This site on thiamine phosphate synthase mixes two kinds of chemistry. Its strands offer backbone hydrogen-bonding groups and hydrophobic side chains, while the neighbouring loops carry charged and polar ones. A binder has to cover the greasy surface without stranding polar groups away from water.

Target sequence: MKIEGVKLRLYAVTDRAWAADEDALMDQIAAAIDGGAGIVQLREKHLDHDAFLREARRFVALCREKGVISIINDAVDIAAAVGADGVHVGQSDLAAGRAREVLGPDKLIGVSAHSVEE

Starting design, a 69-residue minibinder: GARIRVRLSRRIPYIDIEAEGGADVSALVVPLDGRPYLLVLVEYRGRTYQYDIPLRSMNEEVEVVIEIN

Predicted structure:
Amino acid sequence: MKIEGVKLRLYAVTDRAWAADEDALMDQIAAAIDGGAGIVQLREKHLDHDAFLREARRFVALCREKGVISIINDAVDIAAAVGADGVHVGQSDLAAGRAREVLGPDKLIGVSAHSVEE
Amino acid sequence: GARIRVRLSRRIPYIDIEAEGGADVSALVVPLDGRPYLLVLVEYRGRTYQYDIPLRSMNEEVEVVIEIN
Repeated sequence: MKIEGVKLRLYAVTDRAWAADEDALMDQIAAAIDGGAGIVQLREKHLDHDAFLREARRFVALCREKGVISIINDAVDIAAAVGADGVHVGQSDLAAGRAREVLGPDKLIGVSAHSVEE
Repeated sequence: GARIRVRLSRRIPYIDIEAEGGADVSALVVPLDGRPYLLVLVEYRGRTYQYDIPLRSMNEEVEVVIEIN
């Protein structure tokens, strides 16, 4: 089936550089959803655990309100605690197995990989 | 160019990605509007590509090869 003429559900990944603070980040996420994103991944590399947990709670609440899929990058325990729809993890059997064990059979588990340009 | 192979299996890790050429790849199997899709998001040289591959079931085993110039 072709997806021409049907509104596509965009997969958006957040970047910390989008916004200087949590409020601004939620505004950018809401704008992406209003612009057609149906799946959003929250990605943080340097936020401490309590701050990321607080941000993730707001993120999941916003996605739930808007009817979009929420994905947390790497932080499986935070995703479980806030009730996210799923996670993205790095490519290893241990990471995917751990995520399934923590999240149960019904949550989404995606995989990410990086390659080096020659 | 970049070359990406994404393989779905029923065994952990369920999604196996082989990426070459400096691409960053994220893959997820997700139900959309009652139909399962393999979504592949590729970031390569500042551009973003999204591929929506319809699946027959959440458990379908497939292999997809993507080449970007």

All the structures and binding changes here come from a computational model, and none is measured. The binder starts with its third strand paired to the target's backbone at Val111, Ala113 and Ser115, and its second and fourth strands contributing side chains. Each round modifies the best design so far, which I call the template. Changes always refer to binder residues.

## Round 1: positions 19, 29 and 32

The Ala19Ser, Val29Pro, Leu32Ile variant shows essentially unchanged predicted binding. Ser19 gains a backbone hydrogen bond to target Ser115, while binder Ala23 loses one to the same residue. Pro29 only brushes target Leu108 and Ile109, and Ile32 rests on target Arg9 as leucine did. Binder Ile15 picks up target Gly110 as binder Leu28 lets go of Gly110 and Leu108. The gains and losses may simply cancel, and the template stays.

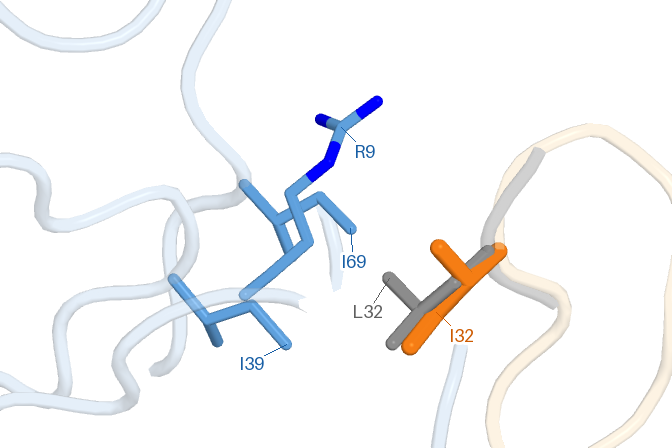
Leu32Ile near target Arg9, Ile39 and Ile69, with the old side chain in gray, the new one in orange and target residues in blue. In every panel, a dashed line is a polar contact in that particular model; the description keeps to bonds found in a majority of the models.

## Round 2: positions 12, 17 and 29

With Ile12His, Ile17Met and Val29Leu, the binder is predicted to hold the target less tightly than the template. In the second strand, Ile12 lies against target Asp93, Ala96 and Gly97, but the more polar histidine finds no lasting contact. Met17 keeps isoleucine's contacts, and Leu29 is as peripheral as valine. That makes position 12 the likeliest culprit, though this round cannot isolate it. None of the changes is kept.

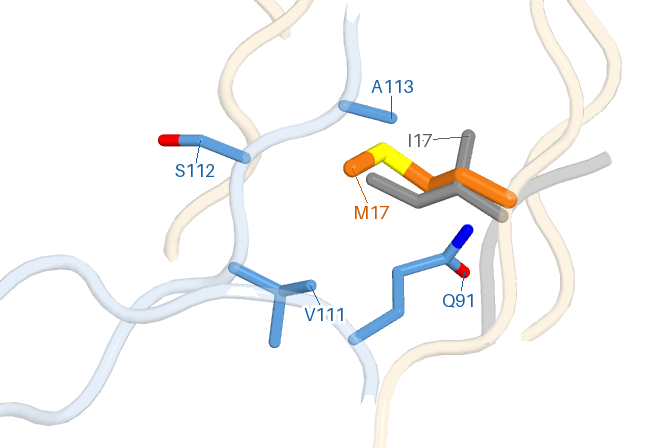
Ile17Met beside target Gln91, Val111, Ser112 and Ala113.

## Round 3: positions 13, 28 and 41

It seems that Pro13Arg, Leu28His and Leu41Met together are unfavorable to modelled binding. Leu28, in the pairing strand, sits on target Leu108 and Gly110. His28 reaches further, touching target Ile71 and hydrogen bonding to Tyr11 and His88. Met41 stays on target Tyr11, and Arg13 just grazes target Arg100, a like charge.

Meanwhile, binder Ser26 loses its hydrogen bond to target Ser112, and binder Ile12 slips off target Asp93 and Gly97. The new bonds may not repay those losses and the cost of taking histidine out of water. The template stands.

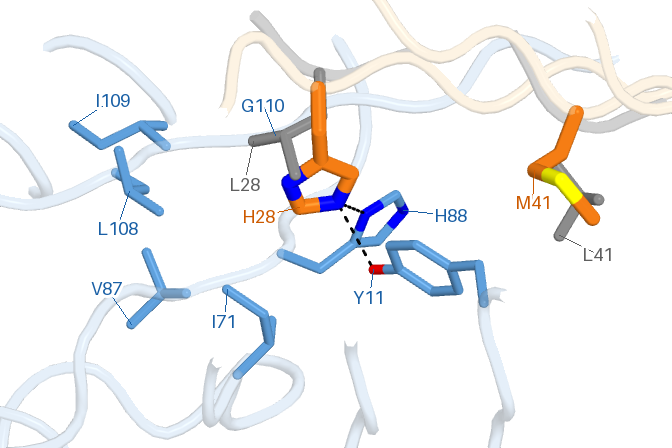
Leu28His and Leu41Met with target Tyr11, Ile71, His88, Leu108 and Gly110.

## Round 4: position 31

Pro31Val vs. the template: equivalent in the prediction. Proline, in the third strand, makes only glancing contact with target Ile69 and Leu108, and valine makes none that persists. There is probably little to lose here. The change is not adopted.

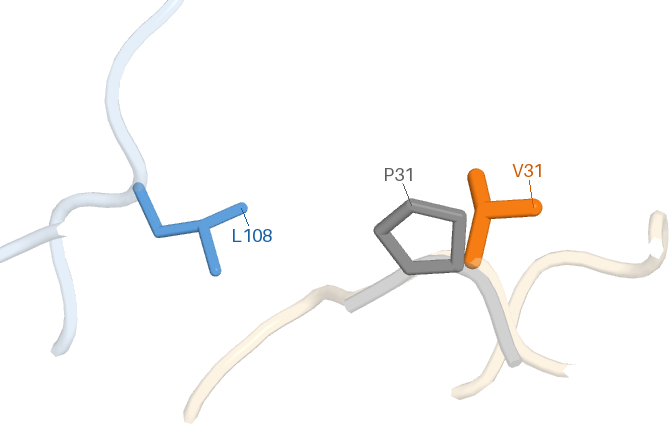
Pro31Val near target Leu108.

## Round 5: positions 19, 23 and 39

Ala19Ile, Ala23Leu and Leu39Asp likely make this a looser binder than the template, according to the model. The larger Ile19 reaches from its loop onto target Ala113, His114 and Ser115. Leu23 keeps the strand pairing with target Ser115, but further backbone bonds to that serine from binder positions 22 and 23 disappear, and one forms from Gly21.

In the fourth strand, Asp39 puts a charge near target Tyr11 where leucine skimmed target Ile39. Either that poorly partnered charge or the rearranged loop could be responsible. All three changes are dropped.

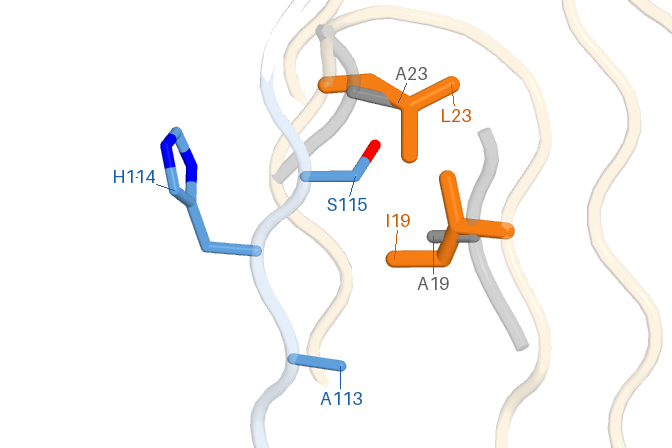
Ala23Leu and Ala19Ile alongside target Ala113, His114 and Ser115.

## Round 6: positions 13, 35 and 39

Following Pro13Gly, Arg35Trp and Leu39Trp, predicted binding is sharply reduced. Trp39 covers target Arg9, Tyr11 and Ile39, far more surface than leucine reached, while position 35 stays off the interface. Gly13 gives up proline's light contacts, and neighbouring Ile12 comes away from target Asp93 and Gly97. Glycine may loosen the second strand, or the tryptophans may strain the fit, but the contacts alone do not explain so large a drop. The template is unchanged.

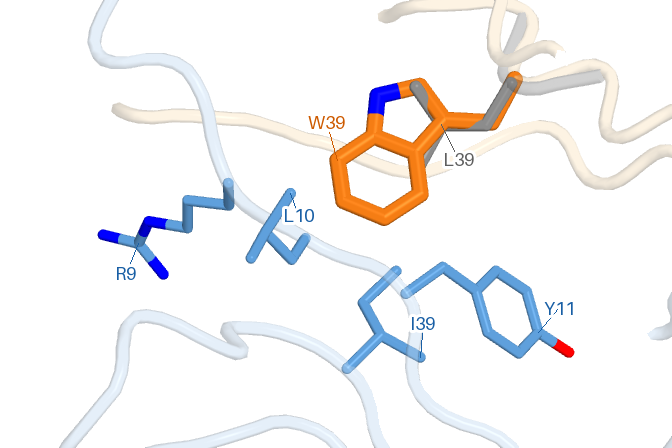
Leu39Trp with target Arg9, Leu10, Tyr11 and Ile39.

## Round 7: position 19

The Ala19Val variant shows about the same computed binding as the template. Alanine hardly reaches target Ser115, whereas valine lies against Ala113, His114 and Ser115. Extra contact from this loop apparently buys little, which also suggests that Ile19 was not the main problem in round 5. Ala19 stays.

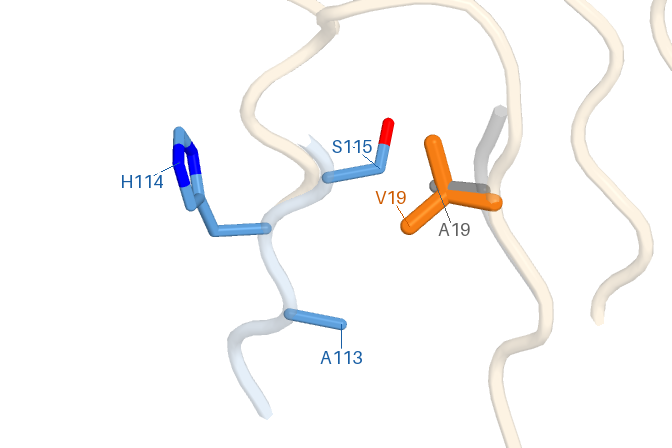
Ala19Val next to target Ala113, His114 and Ser115.

## Round 8: position 41

The Leu41Lys variant is expected to bind less tightly than the template. Leucine in the fourth strand packs against target Tyr11, and lysine largely loses that contact. The salt bridge from binder Asp33 to target Arg9 also goes, as does the hydrogen bond from binder Ser26 to target Ser112. A charged, flexible chain is probably a poor cover for the aromatic ring, and the disturbance seems to spread. Leu41 is retained.

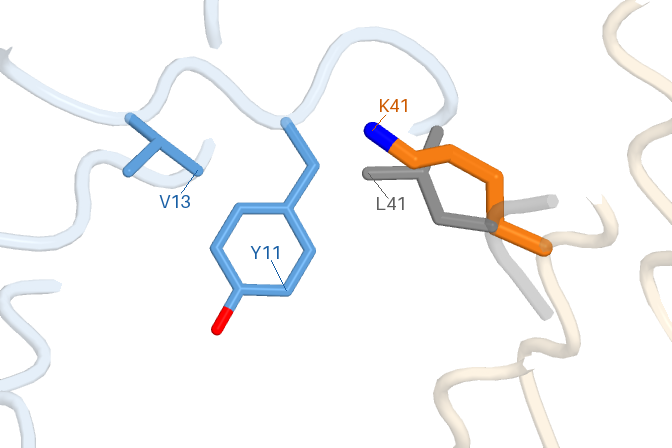
Leu41Lys near target Tyr11 and Val13.

## Round 9: positions 2, 29 and 59

Ala2Pro, Val29Pro and Asn59Asp, placed in the template, appear favorable to predicted binding. Positions 2 and 59 have no steady target contact before or after, and Pro29 adds only a light touch on target Ile109. Elsewhere, binder Tyr14 meets target Ala96, binder Ile15 meets target Gly110, and binder Glu20 gains a backbone hydrogen bond to target Ser115, although binder Ile12 and Leu28 lose some packing.

The effect may be indirect, through the binder's shape or rigidity. Val29Pro was also part of the tie in round 1, so I would not credit it alone. This variant becomes the template.

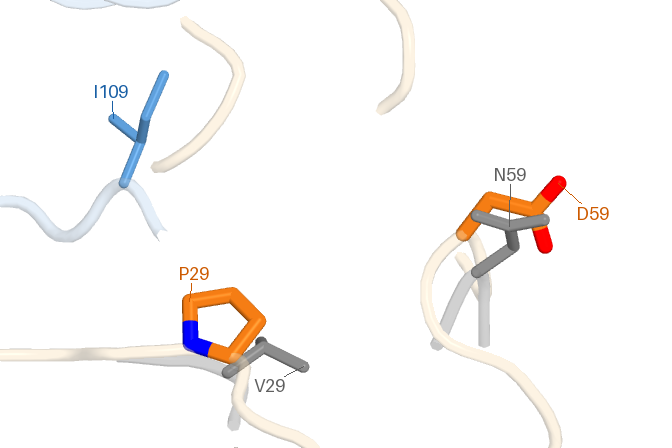
Val29Pro and Asn59Asp, with target Ile109 drawn.

## Round 10: positions 14, 22 and 32

Tyr14His, Gly22Pro and Leu32Ile vs. the new template: weaker in the model. His14 trades packing on target Ala96 for a hydrogen bond to target Asp93. Gly22 makes backbone hydrogen bonds to target Ser115 and Val116, and proline replaces these with packing on Glu117. Proline has no amide hydrogen and cannot adopt many of glycine's conformations, so it may suit this loop poorly. Ile32 also leaves target Arg9, so the blame could be shared. Nothing is carried forward.

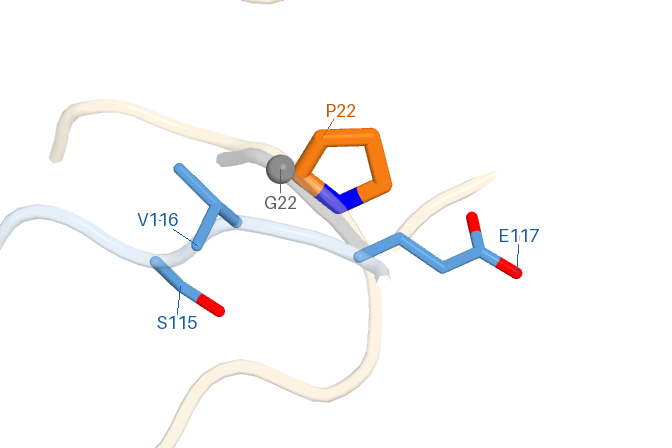
Gly22Pro beside target Ser115, Val116 and Glu117.

## Round 11: position 17

Ile17Phe likely makes a tighter binder than the template, going by the prediction. Isoleucine packs on target Val111, Ser112 and Ala113, with a backbone hydrogen bond to Gln91. Phenylalanine sits further along, on target Ala113, His114 and Ser115, and binder Ile15 takes over the former contacts of position 17. Binder Pro13 now rests on target Val111, and binder Tyr14 on target Gln91.

The second strand thus appears to shift along the target. The broad aromatic ring plausibly covers the His114 end while Ile15 keeps the earlier patch filled. This single change joins the template.

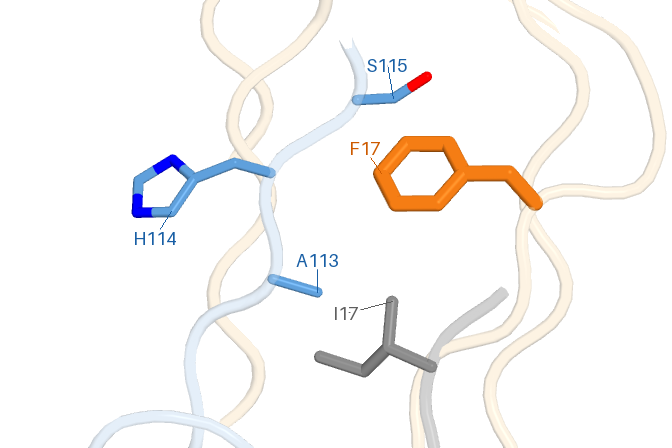
Ile17Phe with target Ala113, His114 and Ser115, the old binder laid onto the new pose.

## Round 12: position 33

Following Asp33Tyr, modelled binding is greatly reduced. Aspartate in this loop forms a salt bridge with target Arg9. Tyrosine can lie against the arginine but cannot balance its charge, and binder Ser26 also loses its hydrogen bond to target Ser112. The charge pair seems much more valuable than the packing that replaces it, so Asp33 stays.

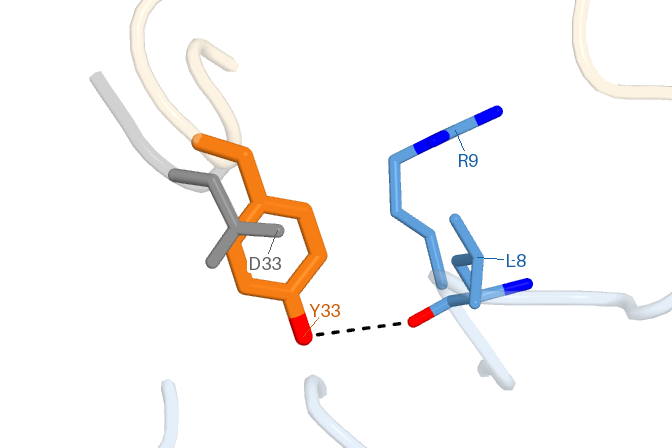
Asp33Tyr near target Leu8 and Arg9.

## Round 13: position 11

The Arg11Met variant shows no real change in predicted binding. This loop residue gives up a salt bridge with target Asp106 and gains a backbone hydrogen bond to target Arg100. Unlike the pair in round 12, this one looks replaceable, perhaps because the new bond compensates. The template keeps Arg11.

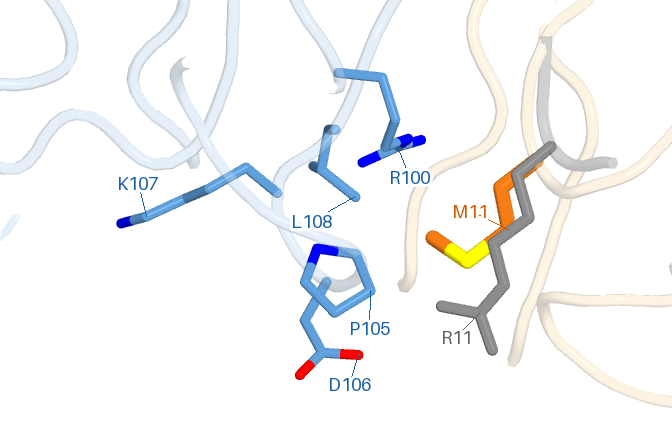
Arg11Met with target Arg100, Pro105, Asp106 and Leu108.

## Round 14: position 12

The Ile12Glu variant is computed to bind less tightly than the template. Isoleucine packs on Ala96 in a target helix, while glutamate holds no steady contact. A small nonpolar patch offers a carboxylate little, and the result echoes histidine's loss of contact in round 2. Ile12 remains.

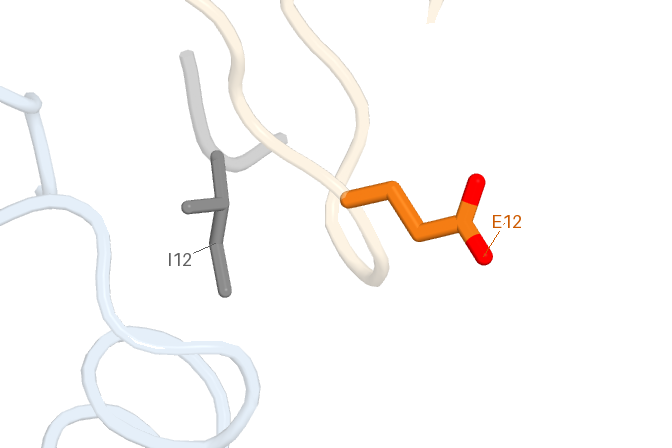
Ile12Glu, with the old binder laid onto the new pose and no target residue close enough to draw.

## Round 15: positions 12, 15 and 33

It seems that Ile12Arg, Ile15Lys and Asp33His are together highly unfavorable to predicted binding. The model cannot place this variant reliably, so only the old contacts can guide us. Charges replace the isoleucines covering target Ala96 and Val111 to Ala113, and target Arg9 loses its acidic partner. Any of these could contribute, and the variant is discarded.

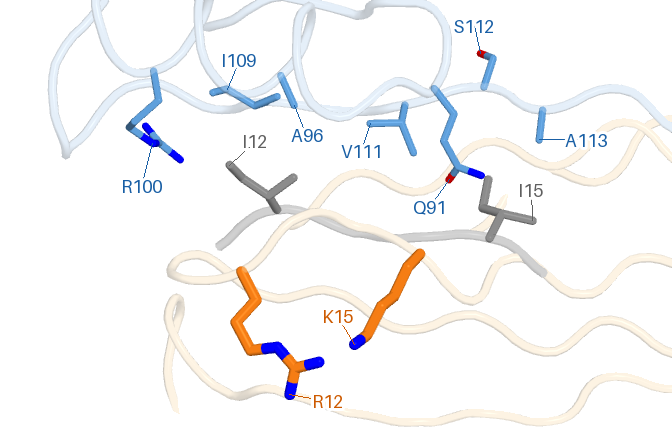
Ile15Lys and Ile12Arg near target Gln91, Ala96, Arg100 and Val111, the variant laid onto the earlier design's pose.

## Round 16: positions 27, 45 and 65

Ala27His, Arg45Tyr and Val65Leu vs. the template: predicted to be far weaker. Again, no trustworthy bound arrangement emerges. Of the three original residues, only Ala27 steadily contacts the target in the template, pairing backbone to backbone with Val111. A bulky histidine might obstruct that pairing, though effects of the other changes on the fold cannot be excluded. The template stands.

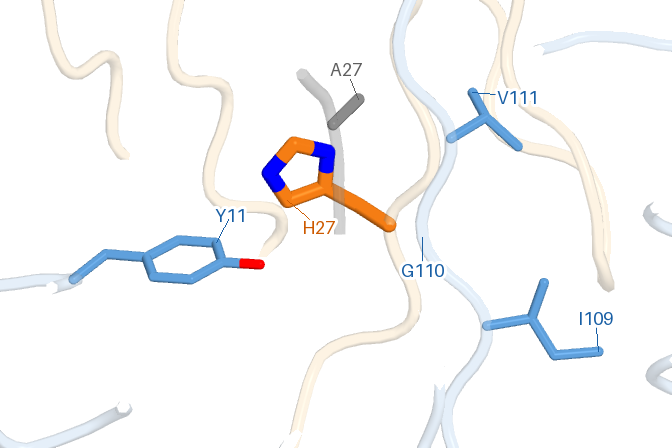
Ala27His near target Tyr11, Ile109, Gly110 and Val111, the variant laid onto the earlier design's pose.

## Round 17: position 30

Val30Ser likely makes a much looser binder in the model. Valine in the third strand sits against target Ile39 and Leu108, and with serine no dependable docked structure is found. Serine is smaller, polar and less inclined to form strands, so it probably removes a hydrophobic anchor and may weaken the strand too. Val30 is kept.

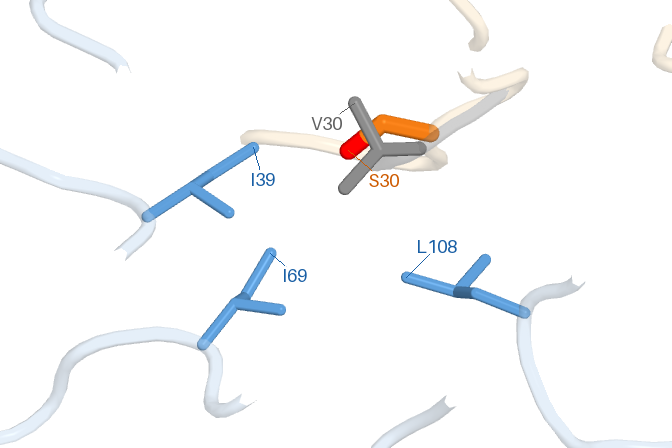
Val30Ser with target Ile39, Ile69 and Leu108.

## The resulting design

The best design overall comes from round 11 and carries Ala2Pro, Ile17Phe, Val29Pro and Asn59Asp. It is predicted to bind far better than the starting design, with a confidently modelled interface.

Final sequence: GPRIRVRLSRRIPYIDFEAEGGADVSALPVPLDGRPYLLVLVEYRGRTYQYDIPLRSMDEEVEVVIEIN

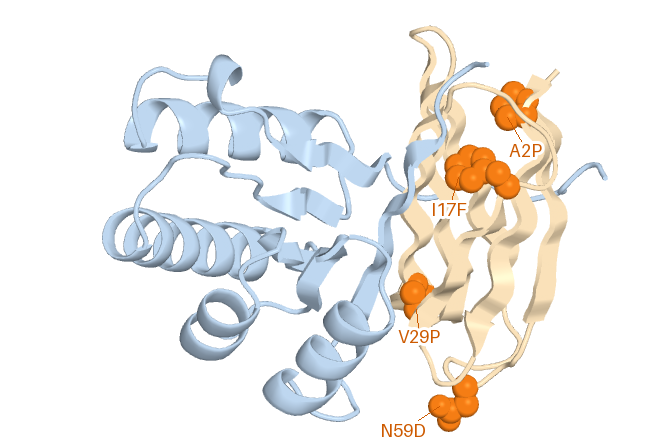
The final complex, with the target in pale blue, the binder in pale orange and side chains that differ from the start as orange spheres.

## What this target wants

The predictions favor a binder that pairs its backbone at positions 23, 25 and 27 with target Ser115, Ala113 and Val111, then surrounds that pairing with nonpolar side chains. The clearest cases are Val30 against target Ile39 and Leu108, Leu41 near target Tyr11, Ile12 on target Ala96 and aromatic Phe17 by target His114. Binder Ile15 and Leu28 add hydrophobic cover, though neither was changed alone.

Among polar contacts, the model favors an acid at binder position 33 facing target Arg9. The hydrogen bond from binder Ser26 to target Ser112 also looks worth preserving, since several weaker variants lose it. Binder positions 11, 19 and 31 tolerate the single changes tried.

The predictions argue against polar or charged replacements at the nonpolar anchors and, more tentatively, against bulk at position 27 or proline at position 22. They also give little reward for added contact as such: what seems to matter is whether each side chain matches the chemistry it faces and leaves the strand pairing intact.